Mutating an antibody Fv against DndE

Target, DNA sulfur modification protein DndE from Bacteroidota: MFSNIRTSLANKEIITSLTNKLNLGTENIISRIAFAYSVSSDKQLELKDIKDSKGKEYNAKVLFGEYTDYYIAIIALQYGIYAHDKDIGRYVKMHVDDGLELLNQEFQSNHNTTGFEFIASKMLI

Starting Fv, numbered sequentially along each chain: VH: QVQLVQSGAEVKKPGASVKVSCKAFGYTFTDYFMHWVRQAPGQGLEWVGWIVLYLGFTKYAQKFQGRVTMTRDTSISTAYMELSRLRSDDTAVYYCARSEIGTGTWAFDVWGQGTMVTVSS VL: DIQMTQSPSSVSASVGDRVTIACRASQDISKHLNWYQQRPGKAPQLLIYAASNLQSGVPSRFSGSGSGTDFTLTINSLQPEDFATYYCQQWRIWPFTFGGGTKLEIK

Here is the predicted structure of the unmutated complex.
């Protein structure tokens, strides 16, 4: 299990903004939603494109709560690696950063919706 | 010797189902993912889906969702692909192919010999 | 889905020639690309993984290069057993997709 991850500096402000605007919970909940949104795209992110780690810090329990093992398993299957792989934390960070950026861009183009309506429109499976 | 051995050719009518087997030899079956890839006569390759042999979790290409089921029996190191409601355009050679867990790459390093499935009235 | 376009669709060459086969992705796939060889009547075989890594047991006359959207497979000093169809495959985004193939014919 990874010990902690840090978002990019740019995403520190994005987390605060989305938390205030979406009204869906605390910053760790917004970051968890961002992670799930990013993974749902089925995209393989590249470790070489990992961004800075000067932003908000999360340990596994704060980020994923009681379902930590399930979220780690999702990453392991996404990348074809074991759940104890040394890169699990880096992939988690990358998907948090990616998800925050995606949600921020898409929410900016959609000012007049509530946080719940916005998330429902993006996460409808 | 590492190899994947598939069940024999099948001839089916439209609307039927087919179940292809793929038995692994010479390696630890559950250390790998199993993929299924098909090739229509004279055509290229098309990924059908994938199964996590240890867990049984599956992911299918969207065009097969609802018609394909991938399973395995780890006690005999065998993977299966079942395709239902067959159409004439499902006529193809169906391959199983493995990819190694833990590499972080999705390379299909060993393939079965293929199973020809012919769908005709 | 990511579309993979191979060119040429077929190529004729002589033993000893250097042959280059191109593969273009419809969007950036970084180095998430593999090459396969399929001899007539046989299953595909892995040649190159992650754009440029030679699979164990593959002769050193095969090489791969490229990143982003444009990739090449090169065969130096073509041998008679290299008569086959070659496919590229991306693994950047599910579902994984293959190029249409390049048939290599010996003159």

All structures and binding outcomes here were predicted, with no affinity measurements behind them.

Step 1. Heavy-chain p.Trp50Val/p.Trp106Asn with light-chain p.Arg92Ser/p.Ile93Gln greatly reduced predicted binding, and the starting design remained the parent, the best design so far. In the parent, heavy-chain Trp50 rested on target Leu77 and Trp106 on target Tyr79 and Gly80. Light-chain Arg92 hydrogen-bonded to target Gln44 and formed a salt bridge with Glu46, while Ile93 lay against target Lys43. The variant could not be placed reliably. Shrinking all these side chains probably removed too much contact surface.

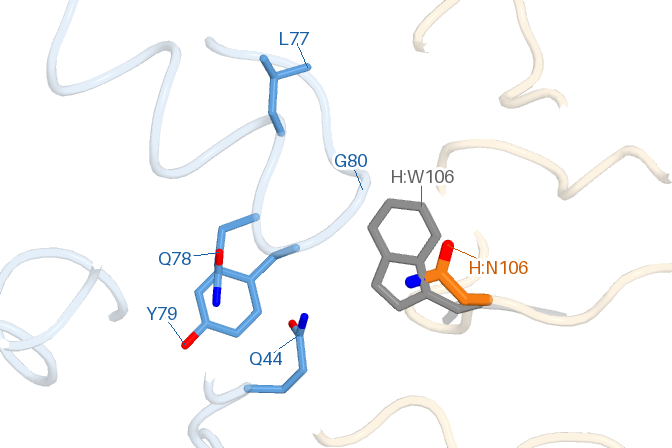
Heavy-chain p.Trp106Asn overlaid on the parent's pose near target Tyr79 and Gly80, with the old side chain gray, the new one orange and target residues blue. Only one of the repeated predictions is pictured each time, with dashes for its possible hydrogen bonds; a bond that most other predictions lack is treated as absent in the text.

Step 2. With heavy-chain p.Thr105Ser and light-chain p.Ile93Leu, the modelled interface deteriorated sharply, and both were dropped. Thr105 had only grazed target Tyr79, whereas Ile93 had packed against target Lys43. Both mutations were conservative, and these contacts did not explain why the binding mode became uncertain.

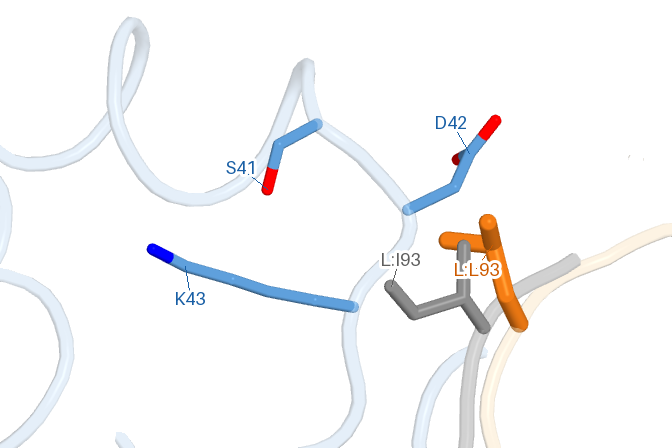
Light-chain p.Ile93Leu beside target Ser41, Asp42 and Lys43.

Step 3. Light-chain p.Trp94Arg left predicted binding essentially unchanged, so the parent stayed. Trp94, in CDR-L3, had packed against target Asp42 and shared a backbone hydrogen bond with it. Arginine instead formed a salt bridge with Asp42 and a hydrogen bond to target Gln78. The new polar contacts apparently just balanced what was lost.

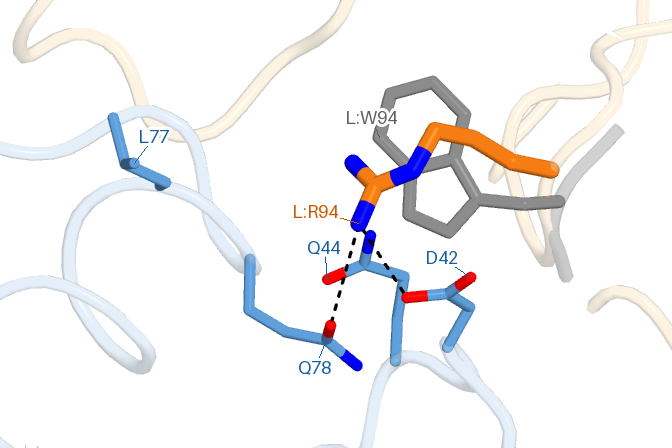
Light-chain p.Trp94Arg near target Asp42 and Gln78.

Step 4. Heavy-chain p.Trp106Ser with light-chain p.Arg92Asp heavily underperformed in silico and was discarded. No dependable complex emerged. Serine could hardly have covered target Tyr79 and Gly80 as the indole ring had, and aspartate put a negative charge where arginine had paired with target Glu46. Either change could have been responsible.

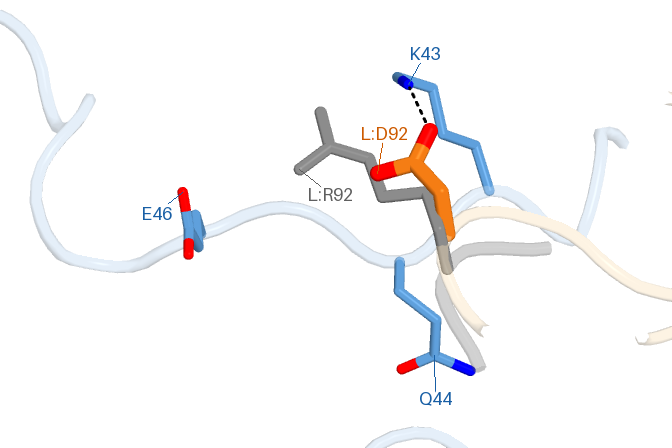
Light-chain p.Arg92Asp with target Lys43, Gln44 and Glu46.

Step 5. Light-chain p.Arg92Tyr performed about as well as the parent in silico and was not adopted. Tyrosine gave up the salt bridge to target Glu46 and the side-chain hydrogen bond to the Gln44 backbone. It kept the backbone-to-backbone bond with Gln44 and packed against Lys43 and Gln44, suggesting that aromatic packing could stand in for charge here.

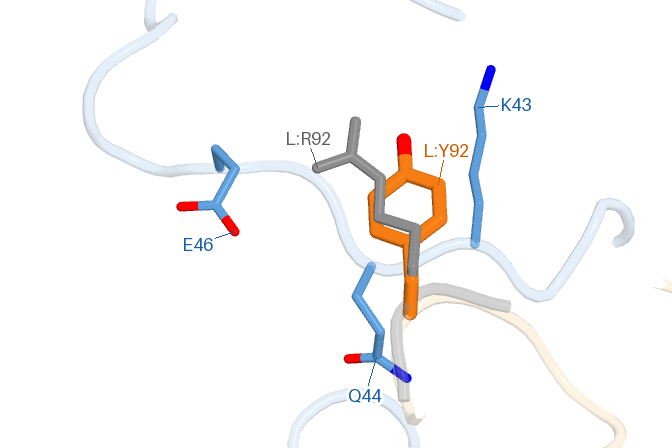
Light-chain p.Arg92Tyr with target Lys43, Gln44 and Glu46.

Step 6. The variant carrying heavy-chain p.Trp50Asp/p.Ile101Met/p.Gly104Tyr and light-chain p.His32Lys was expected to be a much weaker binder and was set aside. In the parent, heavy-chain Trp50 met target Leu77, Ile101 met target Tyr82, and Gly104 skimmed target residues Tyr79 to Ile81. Light-chain His32 contacted target Gln44 and hydrogen-bonded to Glu46. An acid beside hydrophobic Leu77 was a plausible liability, but the variant's placement was too uncertain to tell.

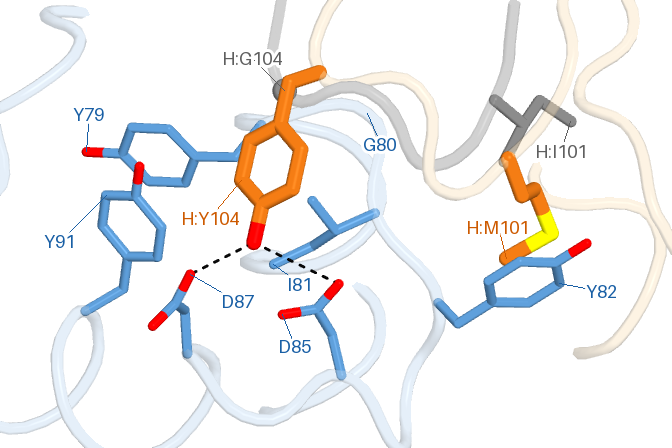
Heavy-chain p.Ile101Met/p.Gly104Tyr near target Tyr79, Gly80, Ile81 and Tyr82.

Step 7. Heavy-chain p.Val52Leu/p.Glu100Pro with light-chain p.Trp91Tyr/p.Trp94Tyr reduced predicted binding severely, and the parent was kept. Val52 had packed against target Leu77 and Trp94 against target Asp42, while Glu100 and Trp91 only brushed target Gly80 and Gln44, respectively. Proline may have distorted CDR-H3, although its effect was not isolated and no trustworthy structure resulted.

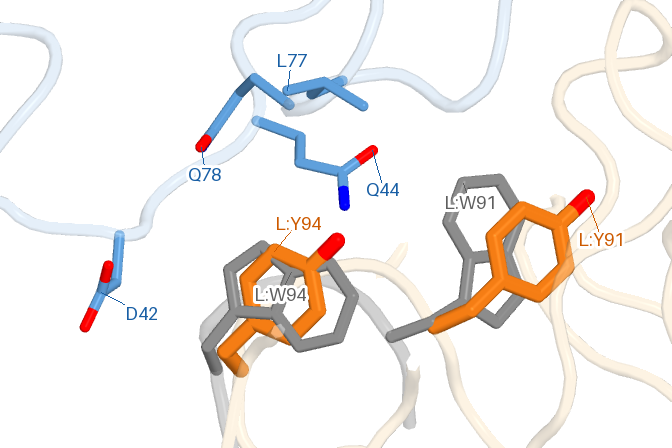
Light-chain p.Trp91Tyr/p.Trp94Tyr near target Asp42, Gln44 and Gln78.

Step 8. After heavy-chain p.Trp50Tyr/p.Lys59Arg/p.Ile101Leu and light-chain p.Trp91Ile, the modelled interface deteriorated greatly, and none was retained. The heavy-chain positions had supplied packing against target Leu77, a salt bridge to Asp42 and packing against Tyr82, respectively. Each mutation preserved broad chemical character, yet the Fv lost its well-defined orientation, hinting that side-chain shape mattered somewhere in this set.

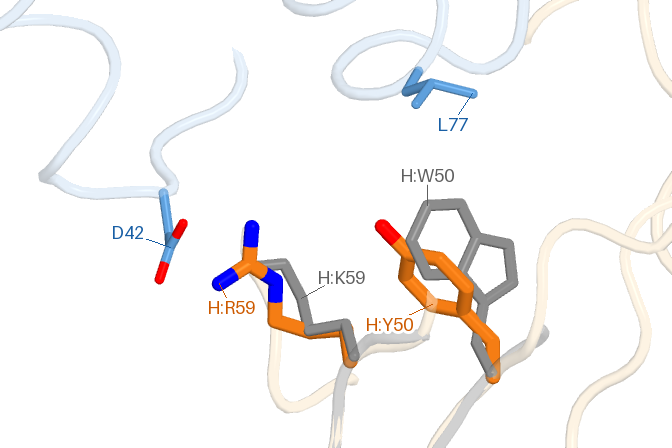
Heavy-chain p.Trp50Tyr/p.Lys59Arg overlaid on the parent's pose, with target Asp42 and Leu77.

Step 9. Heavy-chain p.Gly102Tyr underperformed by a wide margin in silico and was rejected. Gly102, in CDR-H3, had made a backbone-to-backbone hydrogen bond with target Gly80. The variant had no clear binding mode. Such a close approach of the backbones probably left no room for a ring, or required a conformation that favored glycine.

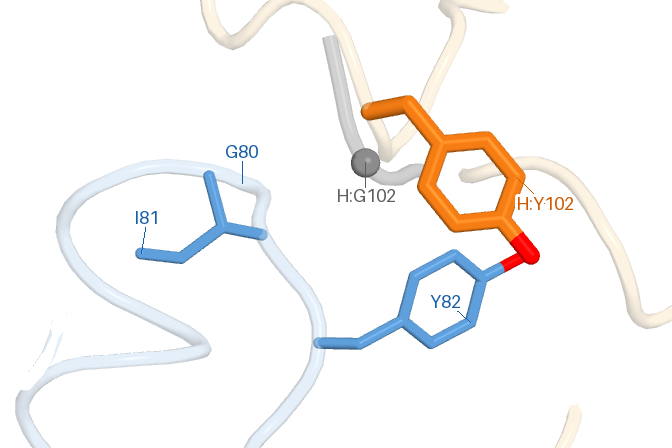
Heavy-chain p.Gly102Tyr overlaid on the parent's pose, with target Gly80, Ile81 and Tyr82.

Step 10. With heavy-chain p.Val52Lys and light-chain p.His32Arg, the modelled interface improved, and this variant became the parent. Lys52 packed against target Leu77 as valine had, presumably through its aliphatic stem. Arg32, in CDR-L1, still lay against target Gln44 and Glu46 but replaced histidine's hydrogen bond to Glu46 with a salt bridge. Light-chain Ser30 lost its own hydrogen bond to that glutamate. Charge pairing was a reasonable explanation, though neither mutation was tested alone.

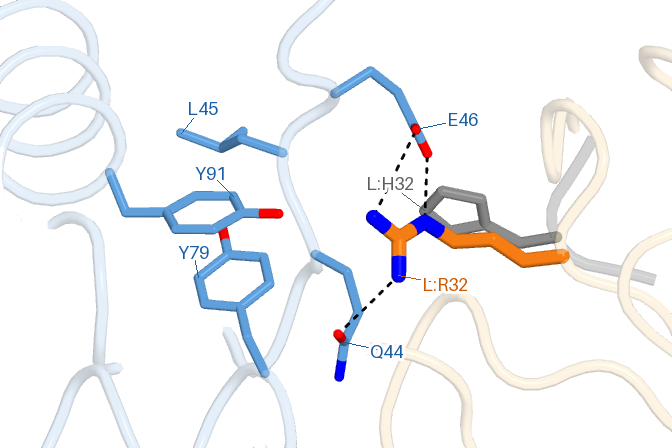
Light-chain p.His32Arg near target Gln44, Leu45 and Glu46.

Step 11. Light-chain p.Trp94Phe improved predicted binding and was carried forward. Phenylalanine preserved the backbone hydrogen bond and packing with target Asp42 and added packing against Gln78. The smaller ring seemed to fit better between these residues, gaining a contact without the sacrifices that arginine had made in step 3.

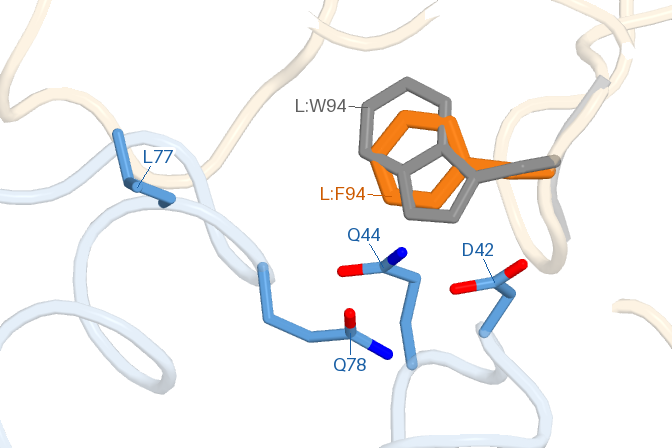
Light-chain p.Trp94Phe near target Asp42 and Gln78.

Step 12. Heavy-chain p.Gly104Arg was expected to give a weaker binder, so the parent stood. Where glycine had made only glancing contact, arginine packed against target Ile81 and formed salt bridges with Asp85 and Asp87, but also came close to target Lys86. Repulsion from that lysine, or lost loop flexibility, may have outweighed the new contacts.

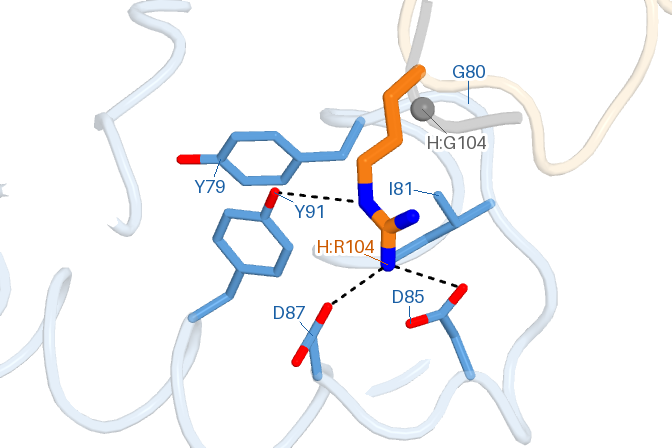
Heavy-chain p.Gly104Arg with target Ile81, Asp85 and Asp87.

Step 13. Heavy-chain p.Glu100His/p.Gly104Val sharply reduced predicted binding and was dropped. Both original residues had only lightly touched the target around Gly80, so lost contacts did not account for the result. The variant could not be positioned with confidence, perhaps because CDR-H3 had changed shape.

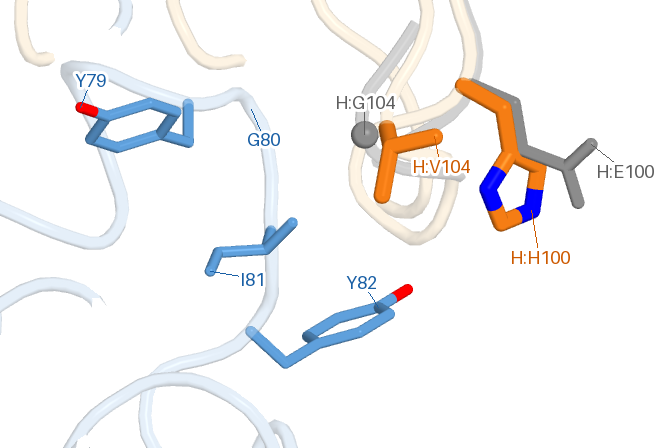
Heavy-chain p.Glu100His/p.Gly104Val overlaid on the parent's pose, with target Tyr79 through Tyr82.

Step 14. The combination of heavy-chain p.Ile101His and light-chain p.Arg32Asn fell far short of the parent in silico and was discarded. Ile101 had offered a hydrophobic surface to target Tyr82. Arg32 had paired with target Glu46 and, in this parent, hydrogen-bonded to the Leu45 backbone. The predicted complex was unreliable, but a more polar residue at the first site and a short, neutral one at the second plausibly weakened both contacts.

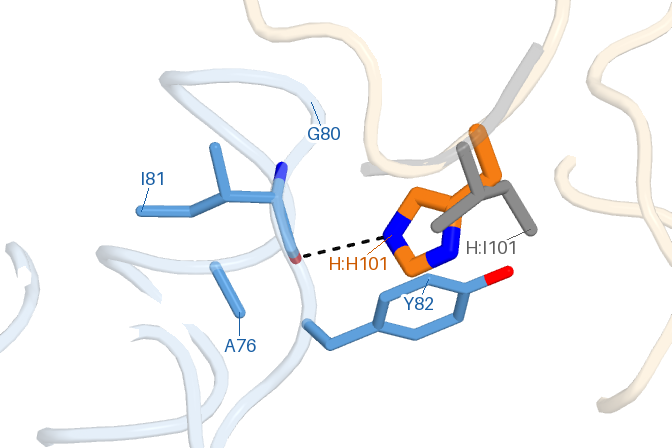
Heavy-chain p.Ile101His near target Gly80, Ile81 and Tyr82.

Step 15. Light-chain p.Trp91Thr made no appreciable difference to predicted binding, and the parent was retained. Both residues made only marginal contact with target Gln44, suggesting that the large ring contributed little to the interface.

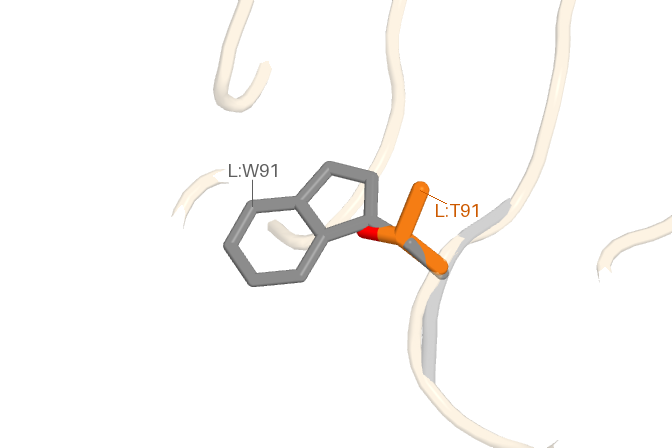
Light-chain p.Trp91Thr, with no target residue close enough to be drawn.

Step 16. With heavy-chain p.Gly102Thr, the modelled interface deteriorated drastically, and glycine was kept. As in step 9, replacing the backbone partner of target Gly80 left the binding mode unresolved. That a much smaller side chain than tyrosine also did this strengthened the inference that the position needed glycine.

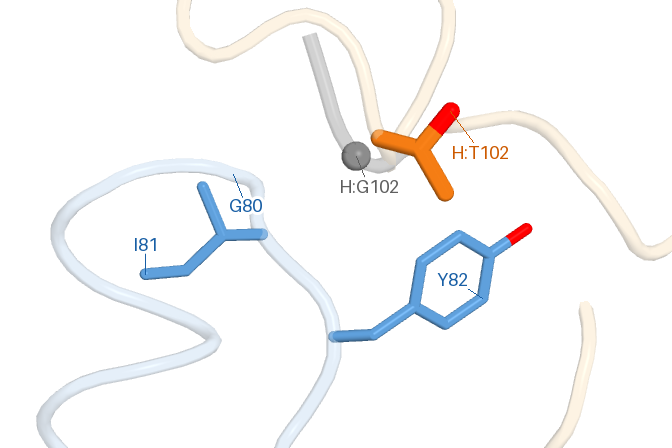
Heavy-chain p.Gly102Thr overlaid on the parent's pose, with target Gly80, Ile81 and Tyr82.

Step 17. Heavy-chain p.Leu55Met/p.Gly104Arg with light-chain p.Lys31Ser/p.Trp91Thr outperformed the parent in silico and was adopted. Arg104 again packed against target Ile81 and paired with Asp85 and Asp87, but now hydrogen-bonded to Tyr91 and showed no close approach to Lys86. Heavy-chain position 55 and light-chain position 31 had no consistent target contact before or after, and light-chain Thr91 only grazed target Gln44. Since Arg104 alone had been unfavorable and Thr91 alone neutral, the accompanying mutations may have let the arginine settle differently, but no single one could be credited.

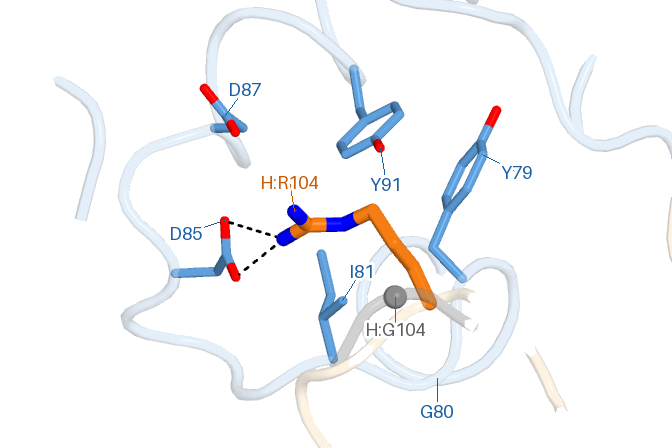
Heavy-chain p.Gly104Arg with target Ile81, Asp85, Asp87 and Tyr91.

The best design came from step 17 and carried heavy-chain p.Val52Lys/p.Leu55Met/p.Gly104Arg and light-chain p.Lys31Ser/p.His32Arg/p.Trp91Thr/p.Trp94Phe. It was expected to be a much stronger binder than the starting Fv, although its interface was modelled with only moderate confidence.

Final sequence: VH: QVQLVQSGAEVKKPGASVKVSCKAFGYTFTDYFMHWVRQAPGQGLEWVGWIKLYMGFTKYAQKFQGRVTMTRDTSISTAYMELSRLRSDDTAVYYCARSEIGTRTWAFDVWGQGTMVTVSS VL: DIQMTQSPSSVSASVGDRVTIACRASQDISSRLNWYQQRPGKAPQLLIYAASNLQSGVPSRFSGSGSGTDFTLTINSLQPEDFATYYCQQTRIFPFTFGGGTKLEIK

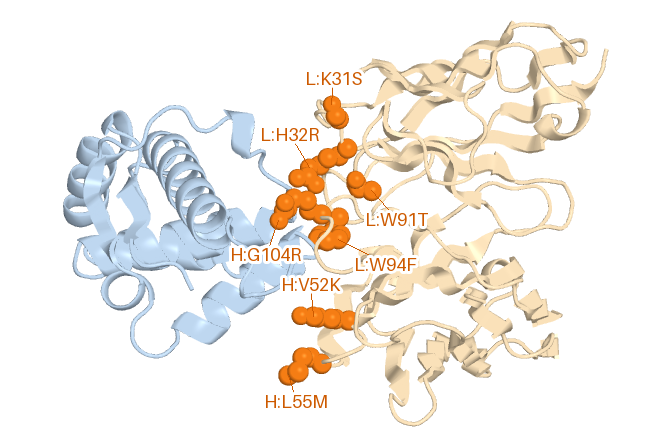
The final complex, with the target pale blue, the binder pale orange and side chains that differ from the start as orange spheres.

The predictions favored a heavy chain that covered the target from Leu77 to Tyr82 with largely hydrophobic surface: Phe33, Trp50, Lys52 and Phe57 around target Leu77, Trp106 on target Tyr79 and Gly80, and Ile101 on target Ile81 and Tyr82. The clearest requirement was heavy-chain Gly102, bonded to the backbone of target Gly80. Positive side chains suited the target's acids, with heavy-chain Lys59 at Asp42, light-chain Arg32 at Glu46 and, only alongside other mutations, heavy-chain Arg104 at Asp85 and Asp87.

In the light chain, the predictions favored backbone hydrogen bonds from positions 92 and 94 to target Gln44 and Asp42, with Ile93 against target Lys43. Phenylalanine did best at 94, arginine or tyrosine served at 92, and 91 did not need a ring. They argued against replacing heavy-chain Gly102 and, more tentatively, against bringing positive charge near target Lys86, shrinking heavy-chain Trp50 or Trp106, or assuming that conservative mutations at the interface would be harmless.